# Replacements in an antibody Fv against a bacterial DUF1508 domain-containing protein

A lysine on a strand near the N terminus stands out in this site on a bacterial DUF1508 domain-containing protein, because the starting antibody Fv surrounds it with aspartates and a serine.

Target sequence: MGKFIIKATKTGFTFSLKAGNGEVIATGGEVYNTLANAKNGIASVAKNAPVANLEDQTIEGFQTETNPKFEIYKDKSGEFRFRLKARNGEIIAASEGYVKKDSCKKGIASVRKNAVDAPVIEPEPEK

Starting Fv: VH: QVQLVQSGAEVKKPGASVKVSCKAFGYSFTDGNMHWVRQAPGQGLEWVGWIDPNDGSTNYAQKFQGRVTMTRDTSISTAYMELSRLRSDDTAVYYCARQGLFHAELGIWGQGTMVTVSS VL: DIQMTQSPSSVSASVGDRVTIACRASESIDEFLNWYQQRPGKAPQLLIYAIRRLASGVPSRFSGSGSGTDFTLTINSLQPEDFATYYCQQGFSEPLTFGGGTKLEIK

Structure prediction before any mutation:
Amino acid sequence: MGKFIIKATKTGFTFSLKAGNGEVIATGGEVYNTLANAKNGIASVAKNAPVANLEDQTIEGFQTETNPKFEIYKDKSGEFRFRLKARNGEIIAASEGYVKKDSCKKGIASVRKNAVDAPVIEPEPEK
Amino acid sequence: QVQLVQSGAEVKKPGASVKVSCKAFGYSFTDGNMHWVRQAPGQGLEWVGWIDPNDGSTNYAQKFQGRVTMTRDTSISTAYMELSRLRSDDTAVYYCARQGLFHAELGIWGQGTMVTVSS
Amino acid sequence: DIQMTQSPSSVSASVGDRVTIACRASESIDEFLNWYQQRPGKAPQLLIYAIRRLASGVPSRFSGSGSGTDFTLTINSLQPEDFATYYCQQGFSEPLTFGGGTKLEIK
């Protein structure tokens, strides 16, 4: 079962989505100023991931899809990555690099599945 | 300096329990699941299970279900593995190892704790 | 459970040799293939993750390759410090499983 993990940092809050095997399958799109904003980012991922379109930018002549969407692209080292865009075009989740495109597509499918109804684990309170 | 430091060697009789500790230094303890892997003398590596330090959730290899309990104390960055109803074939070095974030790789290992079960 | 089969179980080689170690998974494990080096009396250390990515501080004479179910660790120009046992490990599915190990002996 998937879960969101929020971590406090020196400059704010980040989150990640973990699959049942403990793998981080996506991270939030930014460092959020507040815990509430990180929770809003998580809610956006949970809302959009199941229904987002898929735009594979690695195909020559690819067709542009409307937001919300996952975009598959190649990073500078030639590995495949995905990012999830909300309706307004903000990047709300992103992946690490994958060697194979098929693995990247499986990562997207995992986010769609694991983001739904996933519990949110908050950082422990600090003085 | 990132490291995992485990408790010392244990000698136990069959039927007893053992609890091994693993203290993390130099990284955020909640970054990555903590795995336990054992190695019997002269043998290969065998996965025991993991604990997620964020929420205390666990997953154990079927072989150890009902005999192993993994816990953690985030206030002292320490994970624990307790193995009960020990038998001679539980004699092994027990390692803790931290999972990396993306590929289930075990990137940081403790020094190991020898557990000897003898009558 | 996904079984990991390593071959050979041991190999003797000389300094400067090229050595290859095979690892086969009983089913596809995607990119979740990791390699460990264990020197005598020491804990295992991560050598390679995600098939081919070198862990921090690992010399470039080590390389990984393969896909799906068939994977290879290669050591080019074997050095005396490479005398160790090597394990592959799949991280695709629980329980995590390791190959049986390959002991590399310097001849």

That lysine is target Lys3, and its partners are heavy-chain Asp52, Asp55 and Ser57. Numbering is sequential along each chain and follows no antibody scheme. All structures and effects on binding are computed predictions, not measurements. Each candidate is compared with the parent sequence, the best design up to that point.

## Light-chain leucine 96 to phenylalanine

With leucine 96 to phenylalanine, predicted binding improves on the parent sequence. In CDR-L3, Leu96 has no stable contact, whereas Phe96 rests against Asn21 in a target loop. The backbones of light-chain Gly91 and Phe92 gain hydrogen bonds to Asn21, suggesting that the larger ring helps seat this loop. Light-chain Glu94 leaves Asn21, and light-chain Arg53 loses its hydrogen bond to target Gly97. Phe96 is carried forward.

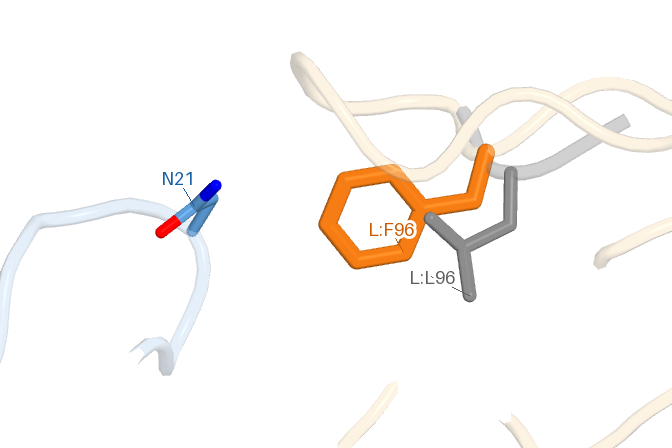
Light-chain leucine 96 to phenylalanine beside target Asn21, with the old side chain gray, the new one orange and the target blue. In every panel, a dashed line is a polar contact in that particular model; the text goes by what most predictions agree on, which may be fewer bonds.

## Heavy-chain tryptophan 50 to leucine

Following tryptophan 50 to leucine, modelled binding is essentially unaltered. Trp50 in CDR-H2 only grazes target Gly20, and leucine finds no lasting partner. Light-chain Glu31 and Phe92 lose contacts at no evident cost. Trp50 stays.

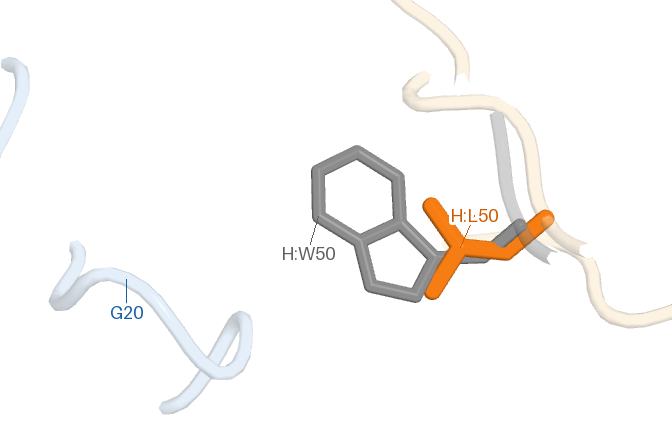
Heavy-chain tryptophan 50 to leucine, with target Gly20.

## Heavy-chain aspartate 55 to lysine

Aspartate 55 to lysine leaves the predicted hold on the target far looser. Asp55 in CDR-H2 forms a salt bridge with target Lys3 and lies against Ile121. The candidate cannot be placed reliably, plausibly because a positive charge now faces Lys3. The replacement is dropped.

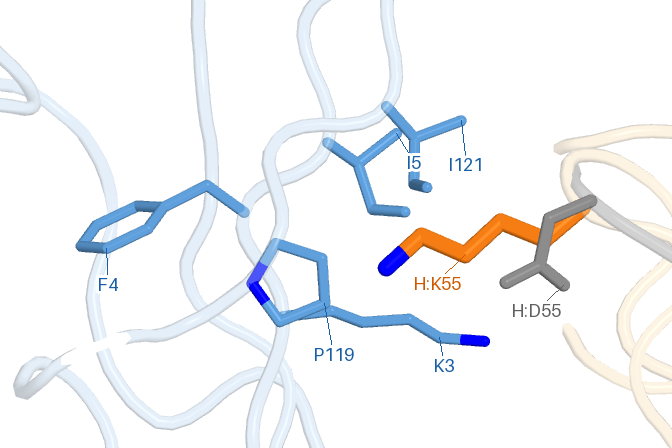
Heavy-chain aspartate 55 to lysine, overlaid on the parent's pose, with target Lys3, Ile5 and Ile121.

## Heavy-chain aspartate 55 to arginine

For aspartate 55 to arginine, the computed result is a large loss of binding. The pairing with target Lys3 again gives way to an uncertain pose. Arginine and lysine are both long and positive, so charge reversal is a likely cause, though bulk may contribute. Asp55 stays.

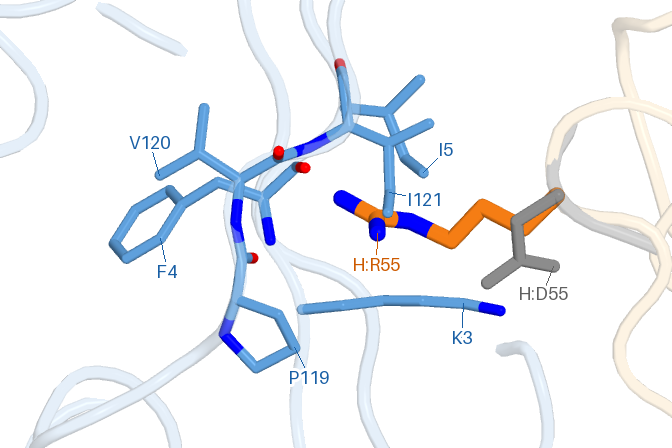
Heavy-chain aspartate 55 to arginine, overlaid on the parent's pose, with target Lys3, Ile5 and Ile121.

## Heavy-chain phenylalanine 102 to asparagine

With phenylalanine 102 to asparagine, predicted binding deteriorates sharply. Phe102 in CDR-H3 presses against target Val24 and Glu96, while the candidate has no dependable pose. A small polar amide probably cannot supply the ring's broad nonpolar surface. Phe102 stays.

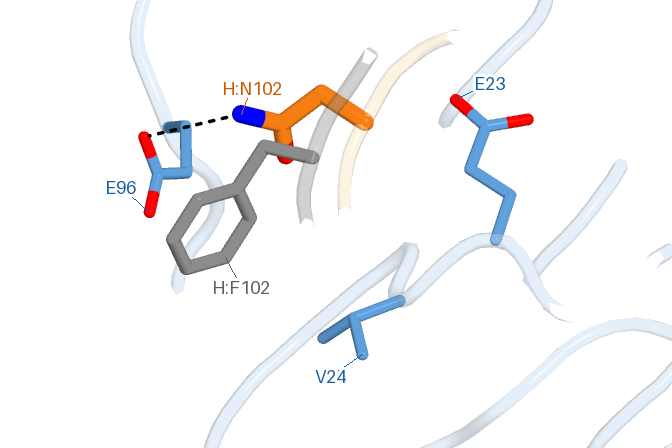
Heavy-chain phenylalanine 102 to asparagine, with target Glu23, Val24 and Glu96.

## Light-chain arginine 52 to isoleucine

Following arginine 52 to isoleucine, modelled binding is enhanced. Arg52 in CDR-L2 pairs with target Glu79 in the starting design but has no consistent partner in the parent sequence. Ile52 settles against target Val99, a match of branched hydrophobic side chains that may explain the gain. Light-chain Arg53 also regains its hydrogen bond to the target Gly97 backbone. Ile52 is carried forward.

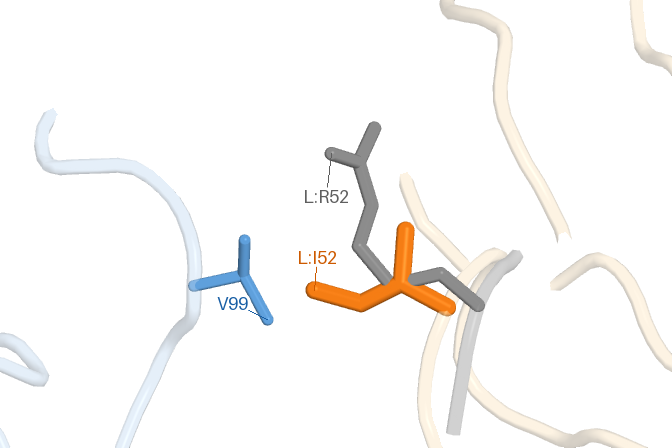
Light-chain arginine 52 to isoleucine, with target Val99.

## Light-chain glycine 91 to asparagine

Glycine 91 to asparagine loosens the predicted hold. The Gly91 backbone in CDR-L3 hydrogen-bonds to target Asn21, which Asn91 hardly reaches. Heavy-chain Gln99 also shifts its hydrogen bond from the backbone of target Asn21 to that of Gly22. Glycine's small size or flexibility may permit the closer approach, and it is retained.

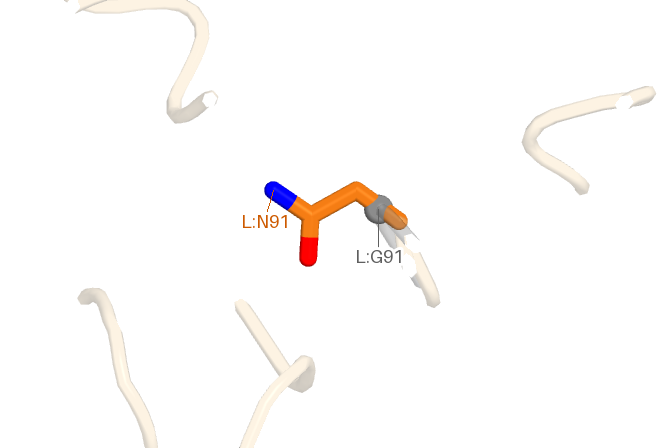
Light-chain glycine 91 to asparagine, with no target residue near enough to draw.

## Heavy-chain aspartate 52 to tyrosine

For aspartate 52 to tyrosine, computed binding falls far below that of the parent sequence. Asp52 in CDR-H2 forms salt bridges with target Lys3 and Lys18, and with tyrosine no trustworthy pose emerges. Lost charge and added bulk are both possible causes. Asp52 stays.

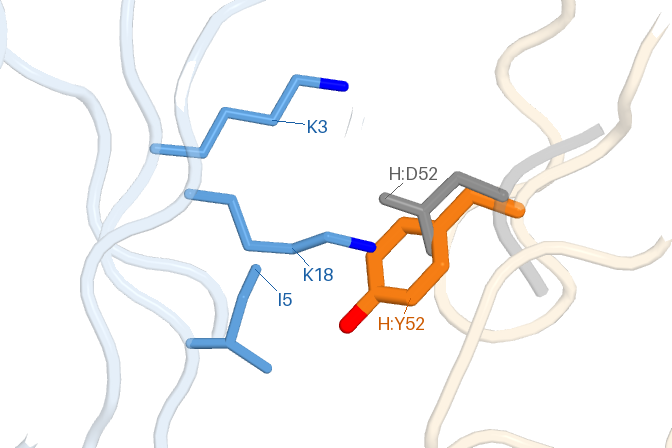
Heavy-chain aspartate 52 to tyrosine, with target Lys3, Ile5 and Lys18.

## Heavy-chain asparagine 54 to aspartate

With asparagine 54 to aspartate, predicted binding deteriorates. Both side chains lie against target Ile5 from CDR-H2, and aspartate adds salt bridges to Lys7 and Lys18. The light chain gains contacts with target Lys100 and Lys106, while heavy-chain Gln99 loses its packing against Gly22. These mostly favorable-looking changes do not explain the decline. Asn54 stays.

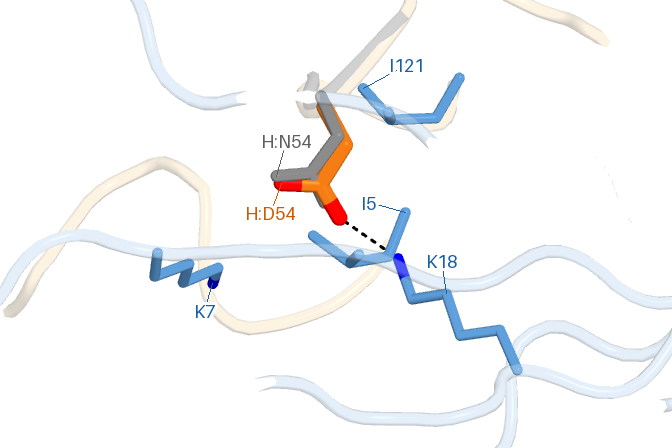
Heavy-chain asparagine 54 to aspartate, with target Ile5, Lys7 and Lys18.

## Heavy-chain serine 28 to asparagine

Following serine 28 to asparagine, expected binding is about the same. Neither residue engages the target steadily from this CDR-H1 position. Ser28 stays.

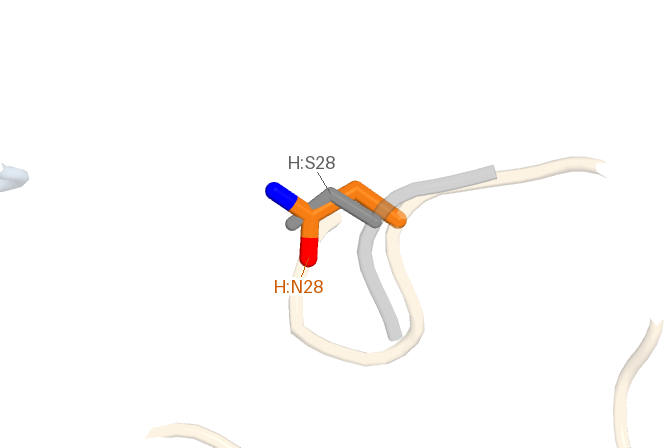
Heavy-chain serine 28 to asparagine, with no target residue within drawing range.

## Light-chain proline 95 to valine

Proline 95 to valine leaves the modelled hold tighter. Neither residue makes a stable target contact, but within CDR-L3, Glu94 now meets target Gly20 and Phe96 comes away from target Asn21. Releasing proline's backbone constraint may let the loop settle differently, although the contacts alone do not account for the gain. Val95 is carried forward.

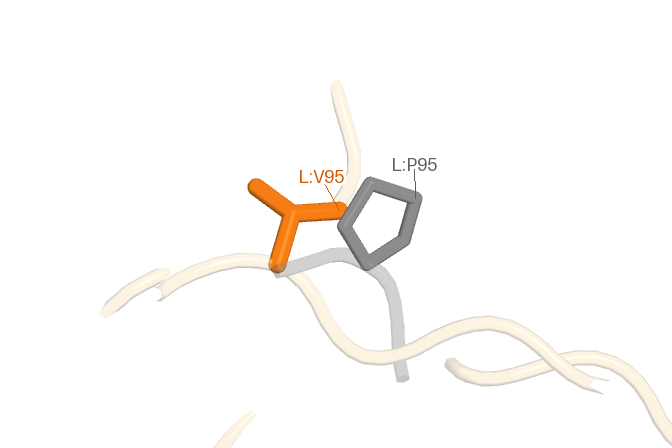
Light-chain proline 95 to valine, with no target residue close enough to show.

## Heavy-chain aspartate 31 to tryptophan

For aspartate 31 to tryptophan, the predicted result is a loss of binding. Asp31 in CDR-H1 forms a salt bridge with target Lys7, whereas tryptophan merely brushes Lys7 and Lys18. New hydrogen bonds from heavy-chain Asn54 to target Lys7 and heavy-chain Thr74 to target Glu124 apparently do not compensate. Asp31 stays.

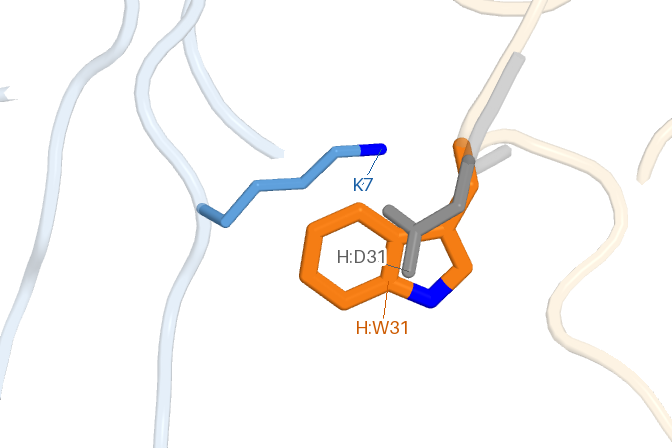
Heavy-chain aspartate 31 to tryptophan, with target Lys7.

## Light-chain arginine 53 to phenylalanine

With arginine 53 to phenylalanine, computed binding persists roughly unchanged. Arg53 in CDR-L2 makes a salt bridge to target Glu79 and a hydrogen bond to the Gly97 backbone. Phenylalanine instead leans on target Val99, seemingly an even trade of polar for hydrophobic contact. Arg53 stays.

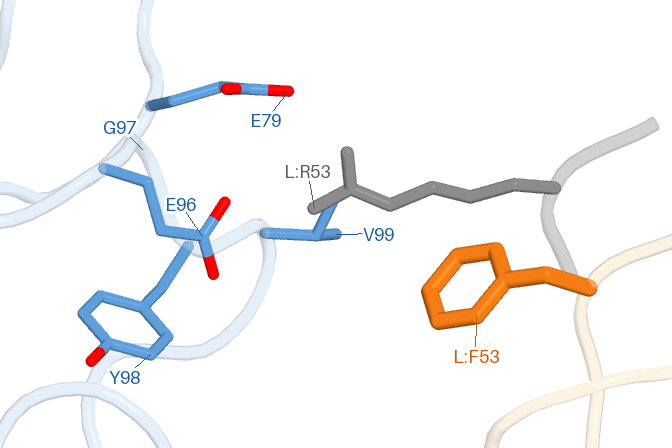
Light-chain arginine 53 to phenylalanine, with target Glu79, Gly97 and Val99.

## Light-chain glutamate 31 to arginine and glutamate 94 to serine

Following glutamate 31 to arginine together with glutamate 94 to serine, predicted binding is enhanced. In CDR-L1, Glu31 hydrogen-bonds to target Ser103, while Arg31 forms a salt bridge with target Glu23 and lies against Tyr98. In CDR-L3, Glu94 rests on target Gly20, while Ser94 only skims Gly20 and Asn21. Heavy-chain Thr74 gains a hydrogen bond to target Glu124, and light-chain Asp30 comes near the like charge of target Asp102. The new salt bridge may help, but neither replacement is tested alone. Both are carried forward.

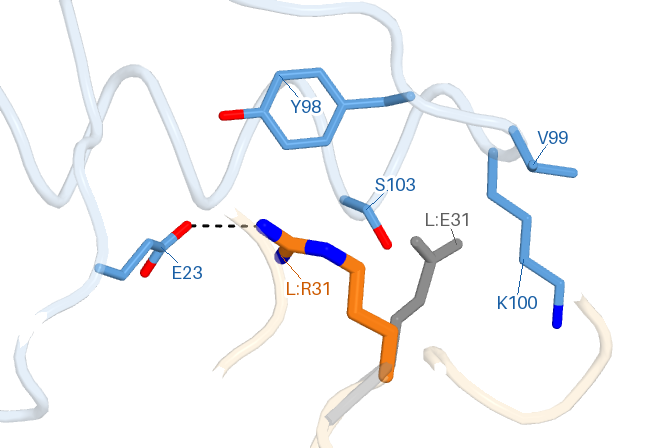
Light-chain glutamate 31 to arginine, with target Glu23, Tyr98 and Ser103.

## Heavy-chain aspartate 52 to asparagine

Aspartate 52 to asparagine leaves the expected hold far looser. The salt bridges to target Lys3 and Lys18 fade to glancing contact. Asparagine nearly preserves aspartate's shape yet, like tyrosine, brings a large loss, which points to negative charge as the requirement. Asp52 stays.

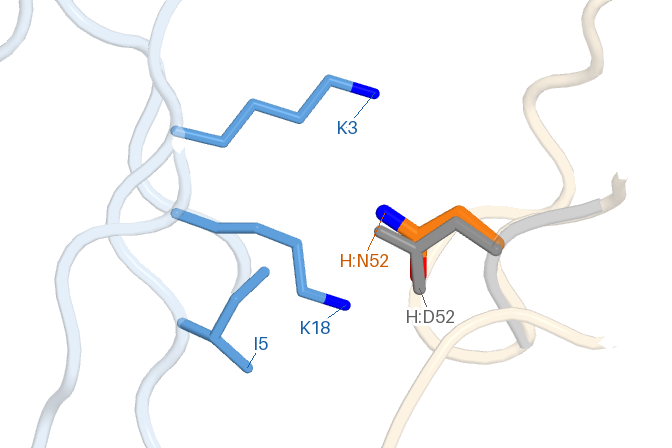
Heavy-chain aspartate 52 to asparagine, with target Lys3, Ile5 and Lys18.

## The resulting design and the target's preferences

The best design combines light-chain Arg31, Ile52, Ser94, Val95 and Phe96 with the starting heavy chain, and its predicted binding is far better than at the start.

Final Fv: VH: QVQLVQSGAEVKKPGASVKVSCKAFGYSFTDGNMHWVRQAPGQGLEWVGWIDPNDGSTNYAQKFQGRVTMTRDTSISTAYMELSRLRSDDTAVYYCARQGLFHAELGIWGQGTMVTVSS VL: DIQMTQSPSSVSASVGDRVTIACRASESIDRFLNWYQQRPGKAPQLLIYAIIRLASGVPSRFSGSGSGTDFTLTINSLQPEDFATYYCQQGFSSVFTFGGGTKLEIK

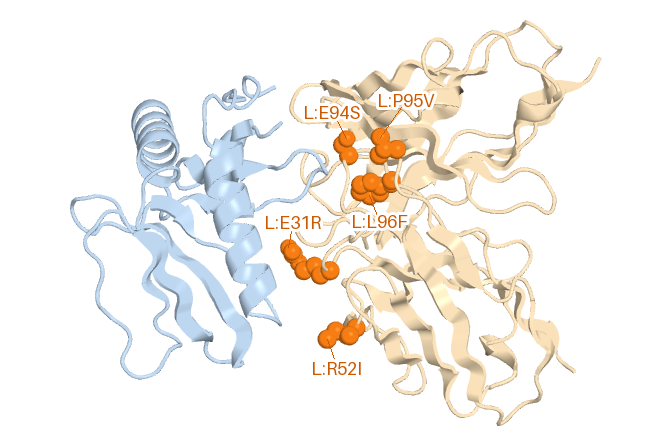
The whole final complex, with the target pale blue, the binder pale orange and side chains that differ from the start as orange spheres.

The predictions favor aspartates at heavy-chain positions 31, 52 and 55, facing the target's strand lysines Lys3, Lys7 and Lys18. They disfavor tryptophan at 31, a neutral residue at 52 and a positive one at 55. More acid is not always better, since position 54 prefers asparagine to aspartate. Heavy-chain position 102 does far better with an aromatic ring against target Val24 and Glu96 than with a small amide.

On the light chain, the predictions favor a hydrophobic residue at 52 against target Val99, and glycine over asparagine at 91 beside target Asn21. Valine at 95 and phenylalanine at 96 are also preferred, though neither holds a steady contact in the final complex. Arg31, facing target Glu23 and Tyr98, is favored together with Ser94. Heavy-chain positions 28 and 50 and light-chain position 53 tolerate the replacement tried at each.